# Shaping a minibinder against neogenin

Neogenin is a cell-surface receptor for netrins and repulsive guidance molecules. The target here was a fibronectin type-III domain of the mouse protein, at a site made of strands and neighbouring loops.

Target sequence: APRDVVASLVSTRFIKLTWRTPASDPHGDNLTYSVFYTKEGVARERVENTSQPGEMQVTIQNLMPATVYIFKVMAQNKHGSGESSAPLRVETQPE

Starting 65-residue minibinder: SSDYEAERAVRRLVSMAIAFVQTGRGDPRDIQRRAHRIIRRFAGNPDARAIAREVLRLVDRHLRQ

Folding the sequences together gives this model.
């Protein structure tokens, strides 16, 4: 699973996440990632993918202010996907 | 479509703003001009305008510190 998933910037309507490669692949140059997120208490899960291999960051936009979101990050390569990270709770700022 | 264009413009703007506040790279005046352009151009898209205004607040806050 991707390590050290954190919200490096939190705004009212967007959040930047950063992380590190899974321990099983410390260099991770050919990995891409999927970020799964949902509004707390809502079942509908959304996904945002990294655009280039090796990218370990993503900005999630179009979020609601003062709202808690749950994020999980999953690494993948041409052969398949790894385990998702532990859930990360982040609350967007109020307006 | 207009909504697609607004979404792309906003994503680019947010990326520029975050890079500026976290690394110092980029020109805050250019970011501000782009935000104001989005607010004018996409009057029919309140979500895009709200994000553009948030970018202005973020940049202004950073410059004052």
């Amino acid at each position: 699973a991707p390590r050290d998933v954190v919200a490096s910037l939190v705004s009212t309507r967007f959040i930047k996440l950063t992380w590190r490669t899974p321990a099983s692949d410390p260099h991770g140059d050919n990995l891409t990632y999927s970020v799964f997120y949902t509004k707390e208490g809502v079942a509908r899960e959304r996904v945002e993918n990294t655009s280039q291999p090796g990218e370990m960051q993503v900005t999630i936009q179009n979020l609601m202010p003062a709202t808690v979101y749950i994020f999980k990050v999953m690494a993948q390569n041409k052969h398949g996907s790894g385990e998702s990270s532990a859930p990360l709770r982040v609350e967007t700022q109020p307006e | 479509s207009s909504d697609y264009e607004a979404e792309r413009a906003v994503r680019r703007l947010v990326s520029m703003a975050i890079a500026f506040v976290q690394t110092g790279r980029g020109d805050p005046r250019d970011i501000q001009r782009r935000a104001h352009r989005i607010i004018r151009r996409f009057a029919g898209n309140p979500d895009a305008r709200a994000i553009a205004r948030e970018v202005l607040r973020l940049v202004d806050r950073h410059l004052r510190q």

The binder's first helix lay across target residues including L9, F14, K16 and Q61, while its third helix met the target loop from S11 to F14. All structures and changes in binding were computed, not measured. Each step mutated the best design so far, called the parent sequence.

## Helix 3 and the target loop

Step 1 was I51→S, replacing an isoleucine that rested against the target's R13, F14 and N62. Per the modelling, it appeared to boost binding, and it was kept. Serine retained only the F14 contact. The binder's E54 gained a hydrogen bond to the backbone of target T12, while its I18 lost touch with F14. A smaller, polar residue may have let helix 3 settle better against the loop.

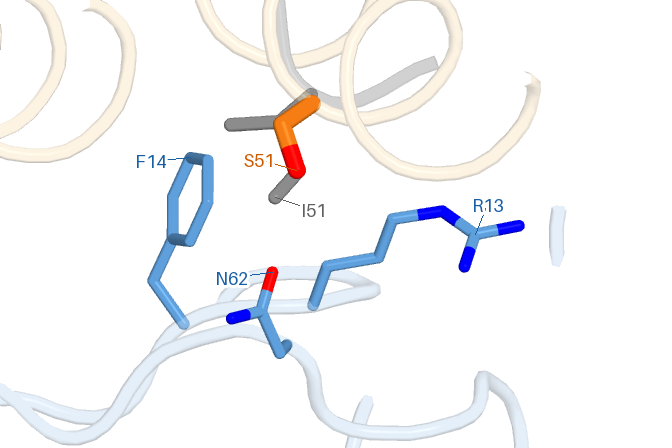
I51→S beside target R13, F14 and N62, with the old side chain in gray, the new in orange and target residues in blue. In every panel, a dashed line is a polar contact in that particular model; the text counts only contacts that most of the models share.

Step 2, E54→M, replaced a glutamate that hydrogen-bonded to target S11 and T12 and leaned on F14. Our model estimated that it greatly diminished binding, so the parent sequence stood. No reliable bound arrangement emerged, plausibly because methionine could not reproduce the carboxylate's hydrogen bonds.

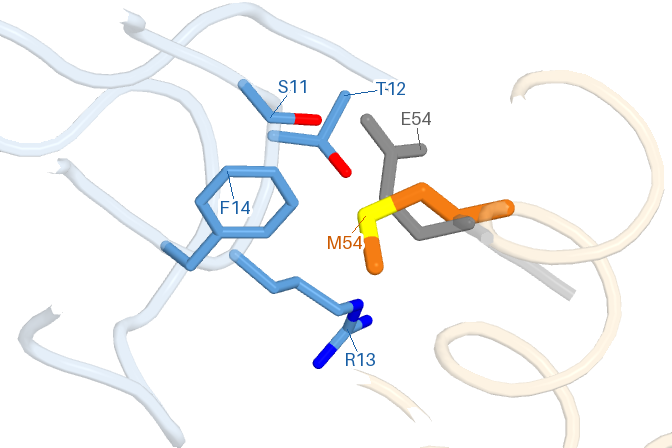
E54→M with target S11, T12, R13 and F14.

Step 3, V55→Y, changed a valine in contact with target F14. According to the prediction, it made the binder far worse at holding the target, and it was dropped. The binder could not be placed with confidence; tyrosine was probably too large for the space beside F14.

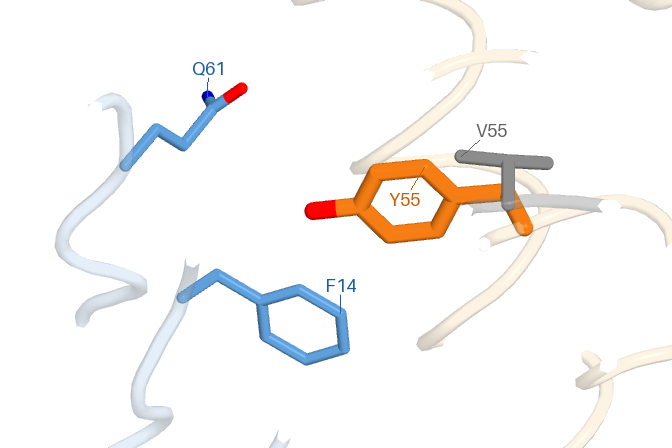
V55→Y with target F14 and Q61.

## Helix 1 and its neighbour, helix 2

Step 4 was E7→M, at a glutamate with no consistent target contact. Computed against the parent sequence, the outcome was negative for binding, and glutamate stayed. Methionine found no lasting partner either. Elsewhere, the binder's R57 gained a hydrogen bond to target Q93 and its E54 lost one to target S11, distant shifts that did not clearly explain the result.

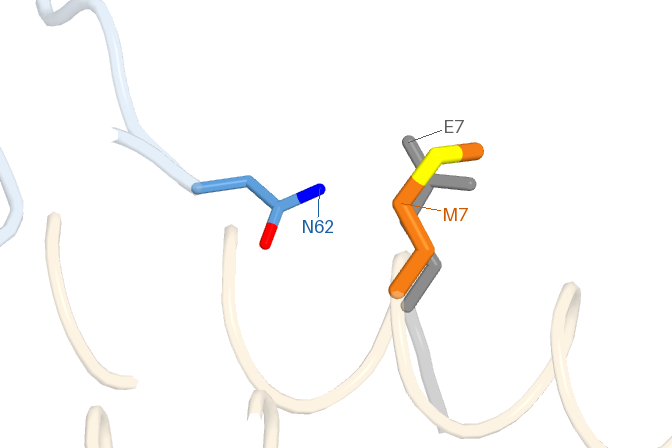
E7→M near target N62.

Step 5, V14→I, enlarged a binder valine nestled against target F14 and Q61. There was reason to expect stronger binding, and the mutation was carried forward. Isoleucine kept both contacts, and the binder's I18 returned to F14, although its S51 slipped off that ring and its E54 lost the bond to target S11. The extra carbon likely filled space beside F14.

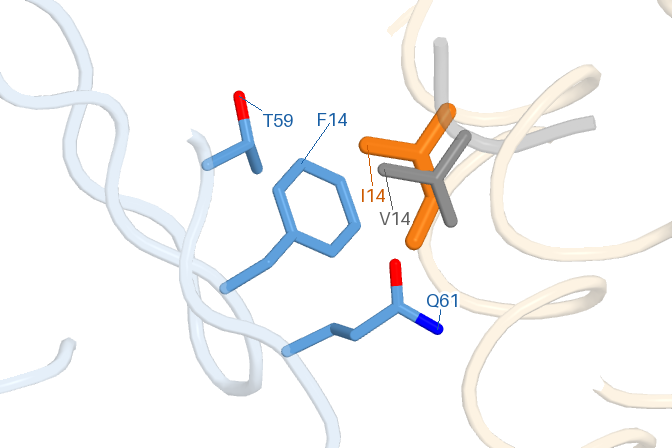
V14→I with target F14, T59 and Q61.

Step 6, H36→R, altered a helix 2 histidine that did not regularly touch the target. In the modelling it appeared to be neutral and was not kept. Arginine made no stable contact either, presumably because the position lay outside the interface.

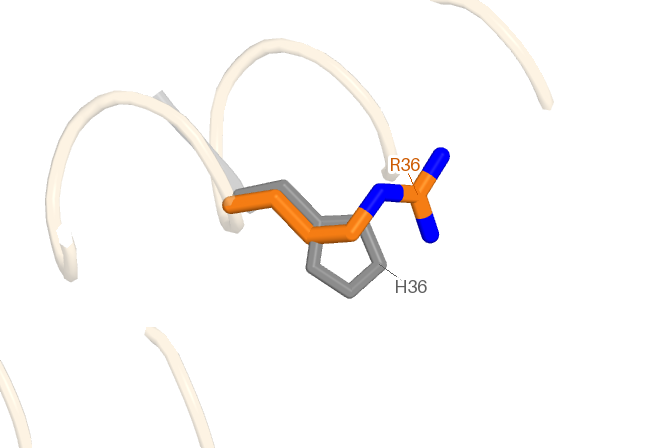
H36→R, with no target residue close enough to draw.

## Around the target's F14 and Q61

Step 7, V55→K, returned to the helix 3 valine beside target F14. Our model estimated that it sharply diminished binding, and valine remained. No trustworthy complex was predicted. Lysine probably brought too much length, and a charge, into a snug nonpolar spot.

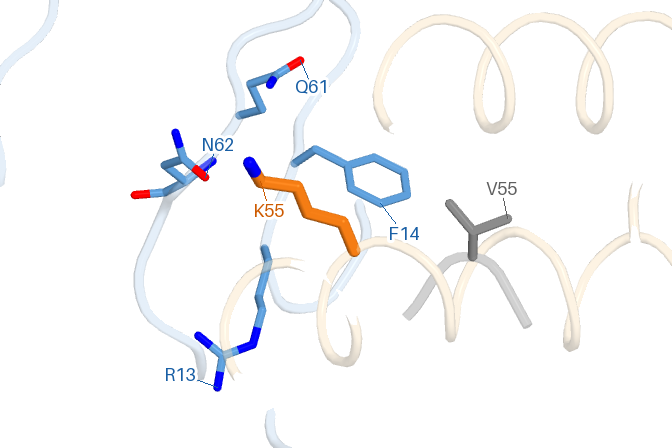
V55→K laid onto the earlier design's pose, with target R13, F14, Q61 and N62.

Step 8, R11→A, removed an arginine that formed a salt bridge with target E48 and lay against Q61. According to the prediction, the binder was no better or worse at holding the target, so arginine stayed. Alanine only grazed Q61. The binder's E7 gained a backbone hydrogen bond with that residue, and its Q22 lost contact with target L9. The salt bridge may have been worth little, or the new bond may have offset its loss.

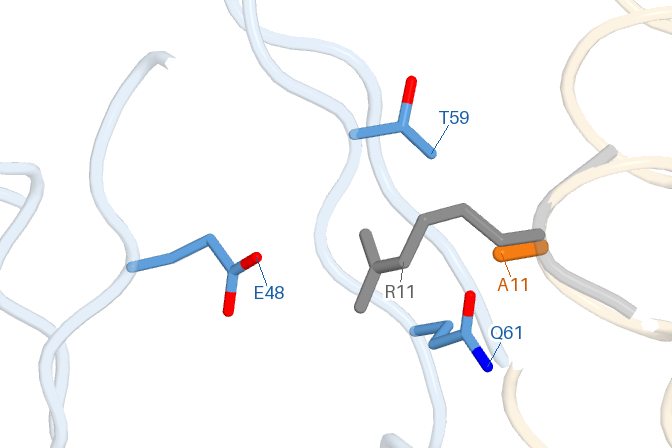
R11→A with target E48, T59 and Q61.

Step 9, S51→T, added a methyl group to a serine that by now only brushed target R13, F14 and N62. The computed outcome against the parent sequence was flat, and serine was retained. Threonine reached F14, the binder's D47 formed a salt bridge with R13, and its E54 traded a hydrogen bond to the backbone of target T12 for one to S11. Either small hydroxyl-bearing residue seemed to suit the position.

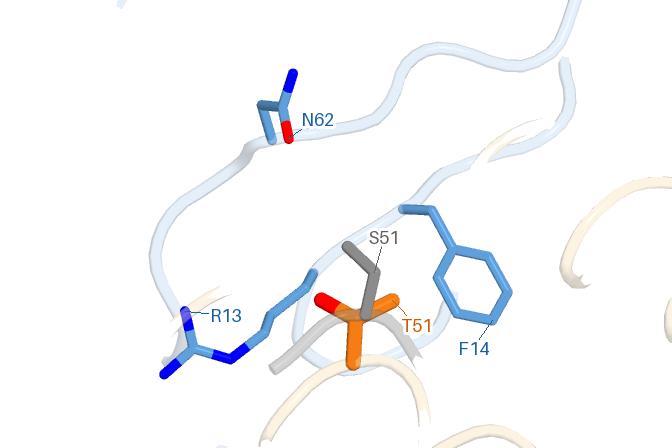
S51→T with target R13, F14 and N62.

## The two ends of helix 1

Step 10, V21→W, replaced a valine in faint contact with target L9. There was reason to expect much weaker binding, and the mutation was discarded. The model found no dependable placement for the binder, which suggested that there was no room for tryptophan's double ring.

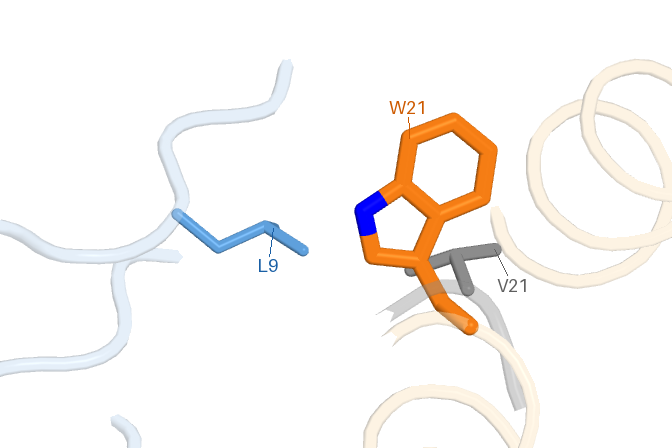
V21→W beside target L9.

Step 11, E7→D, shortened a glutamate that just skimmed target Q61. Per the calculations, it appeared to boost binding and joined the parent sequence. Aspartate made a backbone hydrogen bond with Q61 and a hydrogen bond to target N62, while the binder's I18 lost contact with target T59. The shorter acid likely held its oxygens at a better distance from N62, an interaction methionine could not offer.

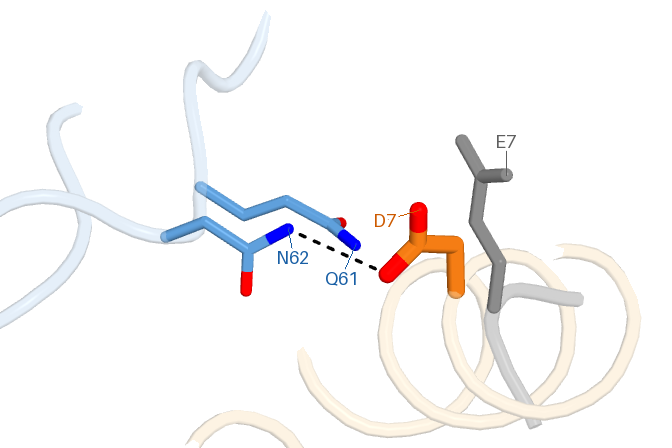
E7→D with target Q61 and N62.

## Along helix 3

Step 12, E54→N, changed the glutamate that lay against target S11, T12 and F14 and hydrogen-bonded to T12, including its backbone. Our model estimated a large loss of binding, so the parent sequence stood. Asparagine held only a hydrogen bond to S11, although the binder's I18 regained target T59. Shorter and uncharged, asparagine apparently could not span the loop as glutamate had.

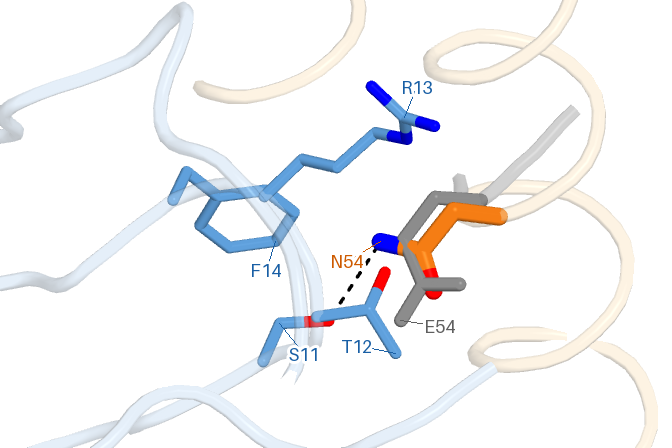
E54→N with target S11, T12, R13 and F14.

Step 13, R61→Q, swapped a binder arginine that had no persistent partner on the target. The prediction left the binder about as good at holding the target, and the mutation was not adopted. Glutamine was similarly unengaged, so the charge here probably mattered little.

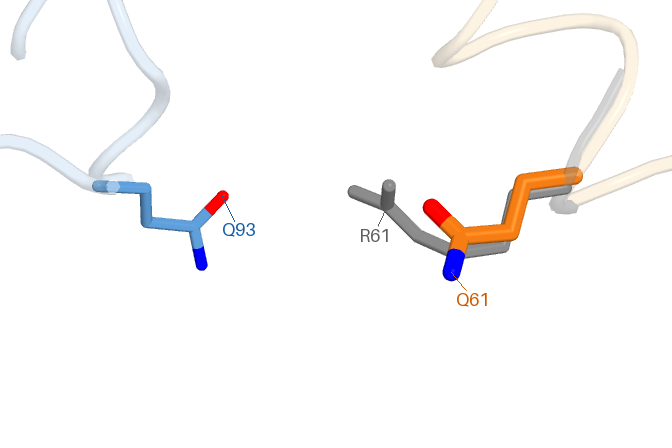
Binder R61→Q near target Q93.

## Across the site, from the target's Q61 to T12

Step 14, V10→L, lengthened a valine that scarcely reached target Q61. Computed against the parent sequence, the outcome was positive for binding, and leucine was kept. It only brushed target Q61 and N62. Elsewhere, binder I18 regained target T59 and binder D47 formed a salt bridge with target R13, while binder Q22 left target L9 and binder E54 lost its bond to the T12 backbone. Leucine's own contacts did not explain the gain; a subtle repositioning might.

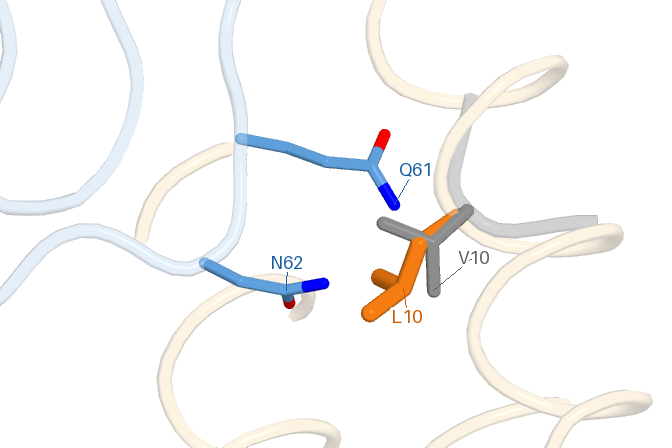
V10→L with target Q61 and N62.

Step 15, I14→V, restored the binder's original valine where isoleucine touched target F14 and Q61. There was reason to expect far weaker binding, and isoleucine stayed. Valine kept F14 but lost Q61, and the binder's R11 lost a backbone hydrogen bond with Q61, though its E54 recovered the bond to the backbone of target T12. As in step 5, the extra carbon seemed to improve the fit.

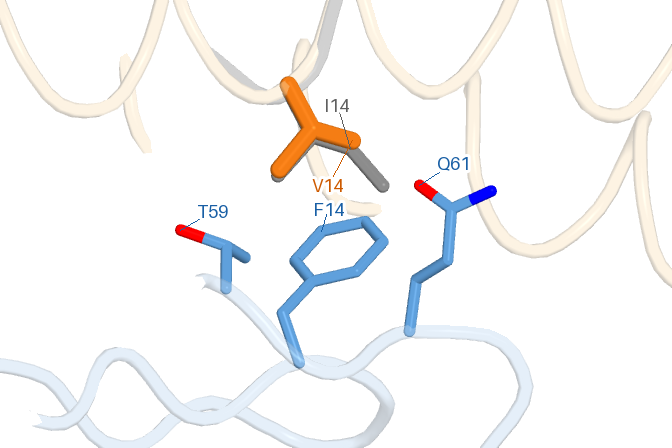
I14→V with target F14, T59 and Q61.

Step 16, E54→T, replaced the glutamate that still touched target S11, T12 and F14 and hydrogen-bonded to T12. Per the modelling, it appeared to compromise binding and was set aside. Threonine preserved the T12 bond and the F14 contact but no longer packed against S11 or T12, probably for lack of reach.

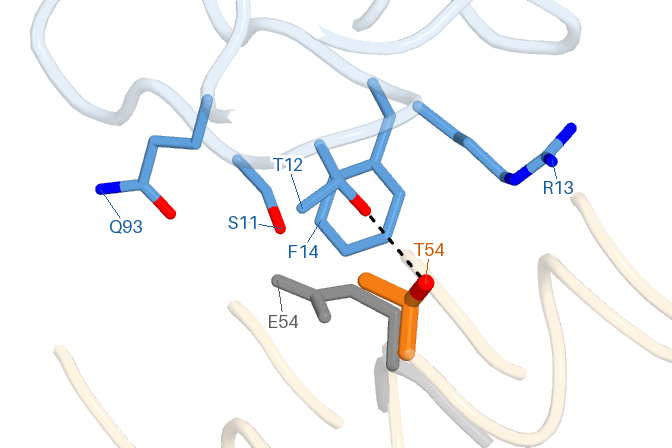
E54→T with target S11, T12, R13, F14 and Q93.

## The whole interface

The best design carried E7→D + V10→L + V14→I + I51→S. It was predicted to bind far better than the starting design, with a confidently modelled interface.

Final sequence: SSDYEADRALRRLISMAIAFVQTGRGDPRDIQRRAHRIIRRFAGNPDARASAREVLRLVDRHLRQ

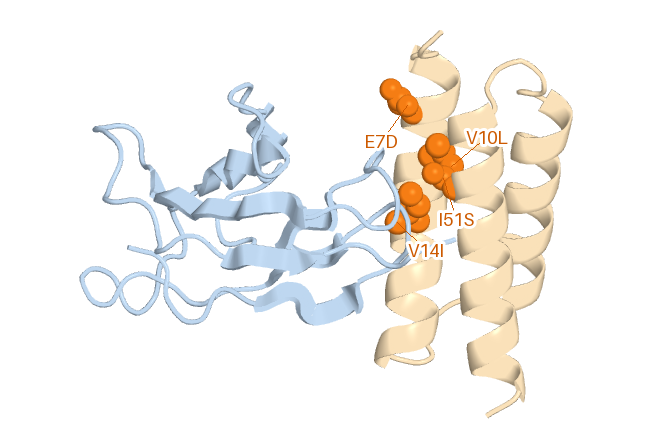
The final complex, with the target in pale blue, the binder in pale orange and side chains that differ from the start as orange spheres.

The predictions favored surrounding the target's F14 with aliphatic side chains: the binder's I14, I18, V55 and L58. Isoleucine beat valine at position 14 in both directions, and compact valine was preferred at 55. Nearby, the binder did better with leucine at 10 and a small polar residue, serine or threonine, at 51.

Around that core, they favored polar side chains of particular lengths: glutamate at binder position 54 for target S11 and T12, and aspartate at 7 for target Q61 and N62. The binder's Q22 hydrogen-bonded to target S8 and K16, and its D47 and A50 met target R13, but these positions, like 18 and 58, went untested. Binder positions 11, 36 and 61 each tolerated the one substitution tried.

The predictions argued against tryptophan at binder position 21, tyrosine or lysine at 55, methionine at 7, and any of the uncharged replacements tried for the glutamate at 54.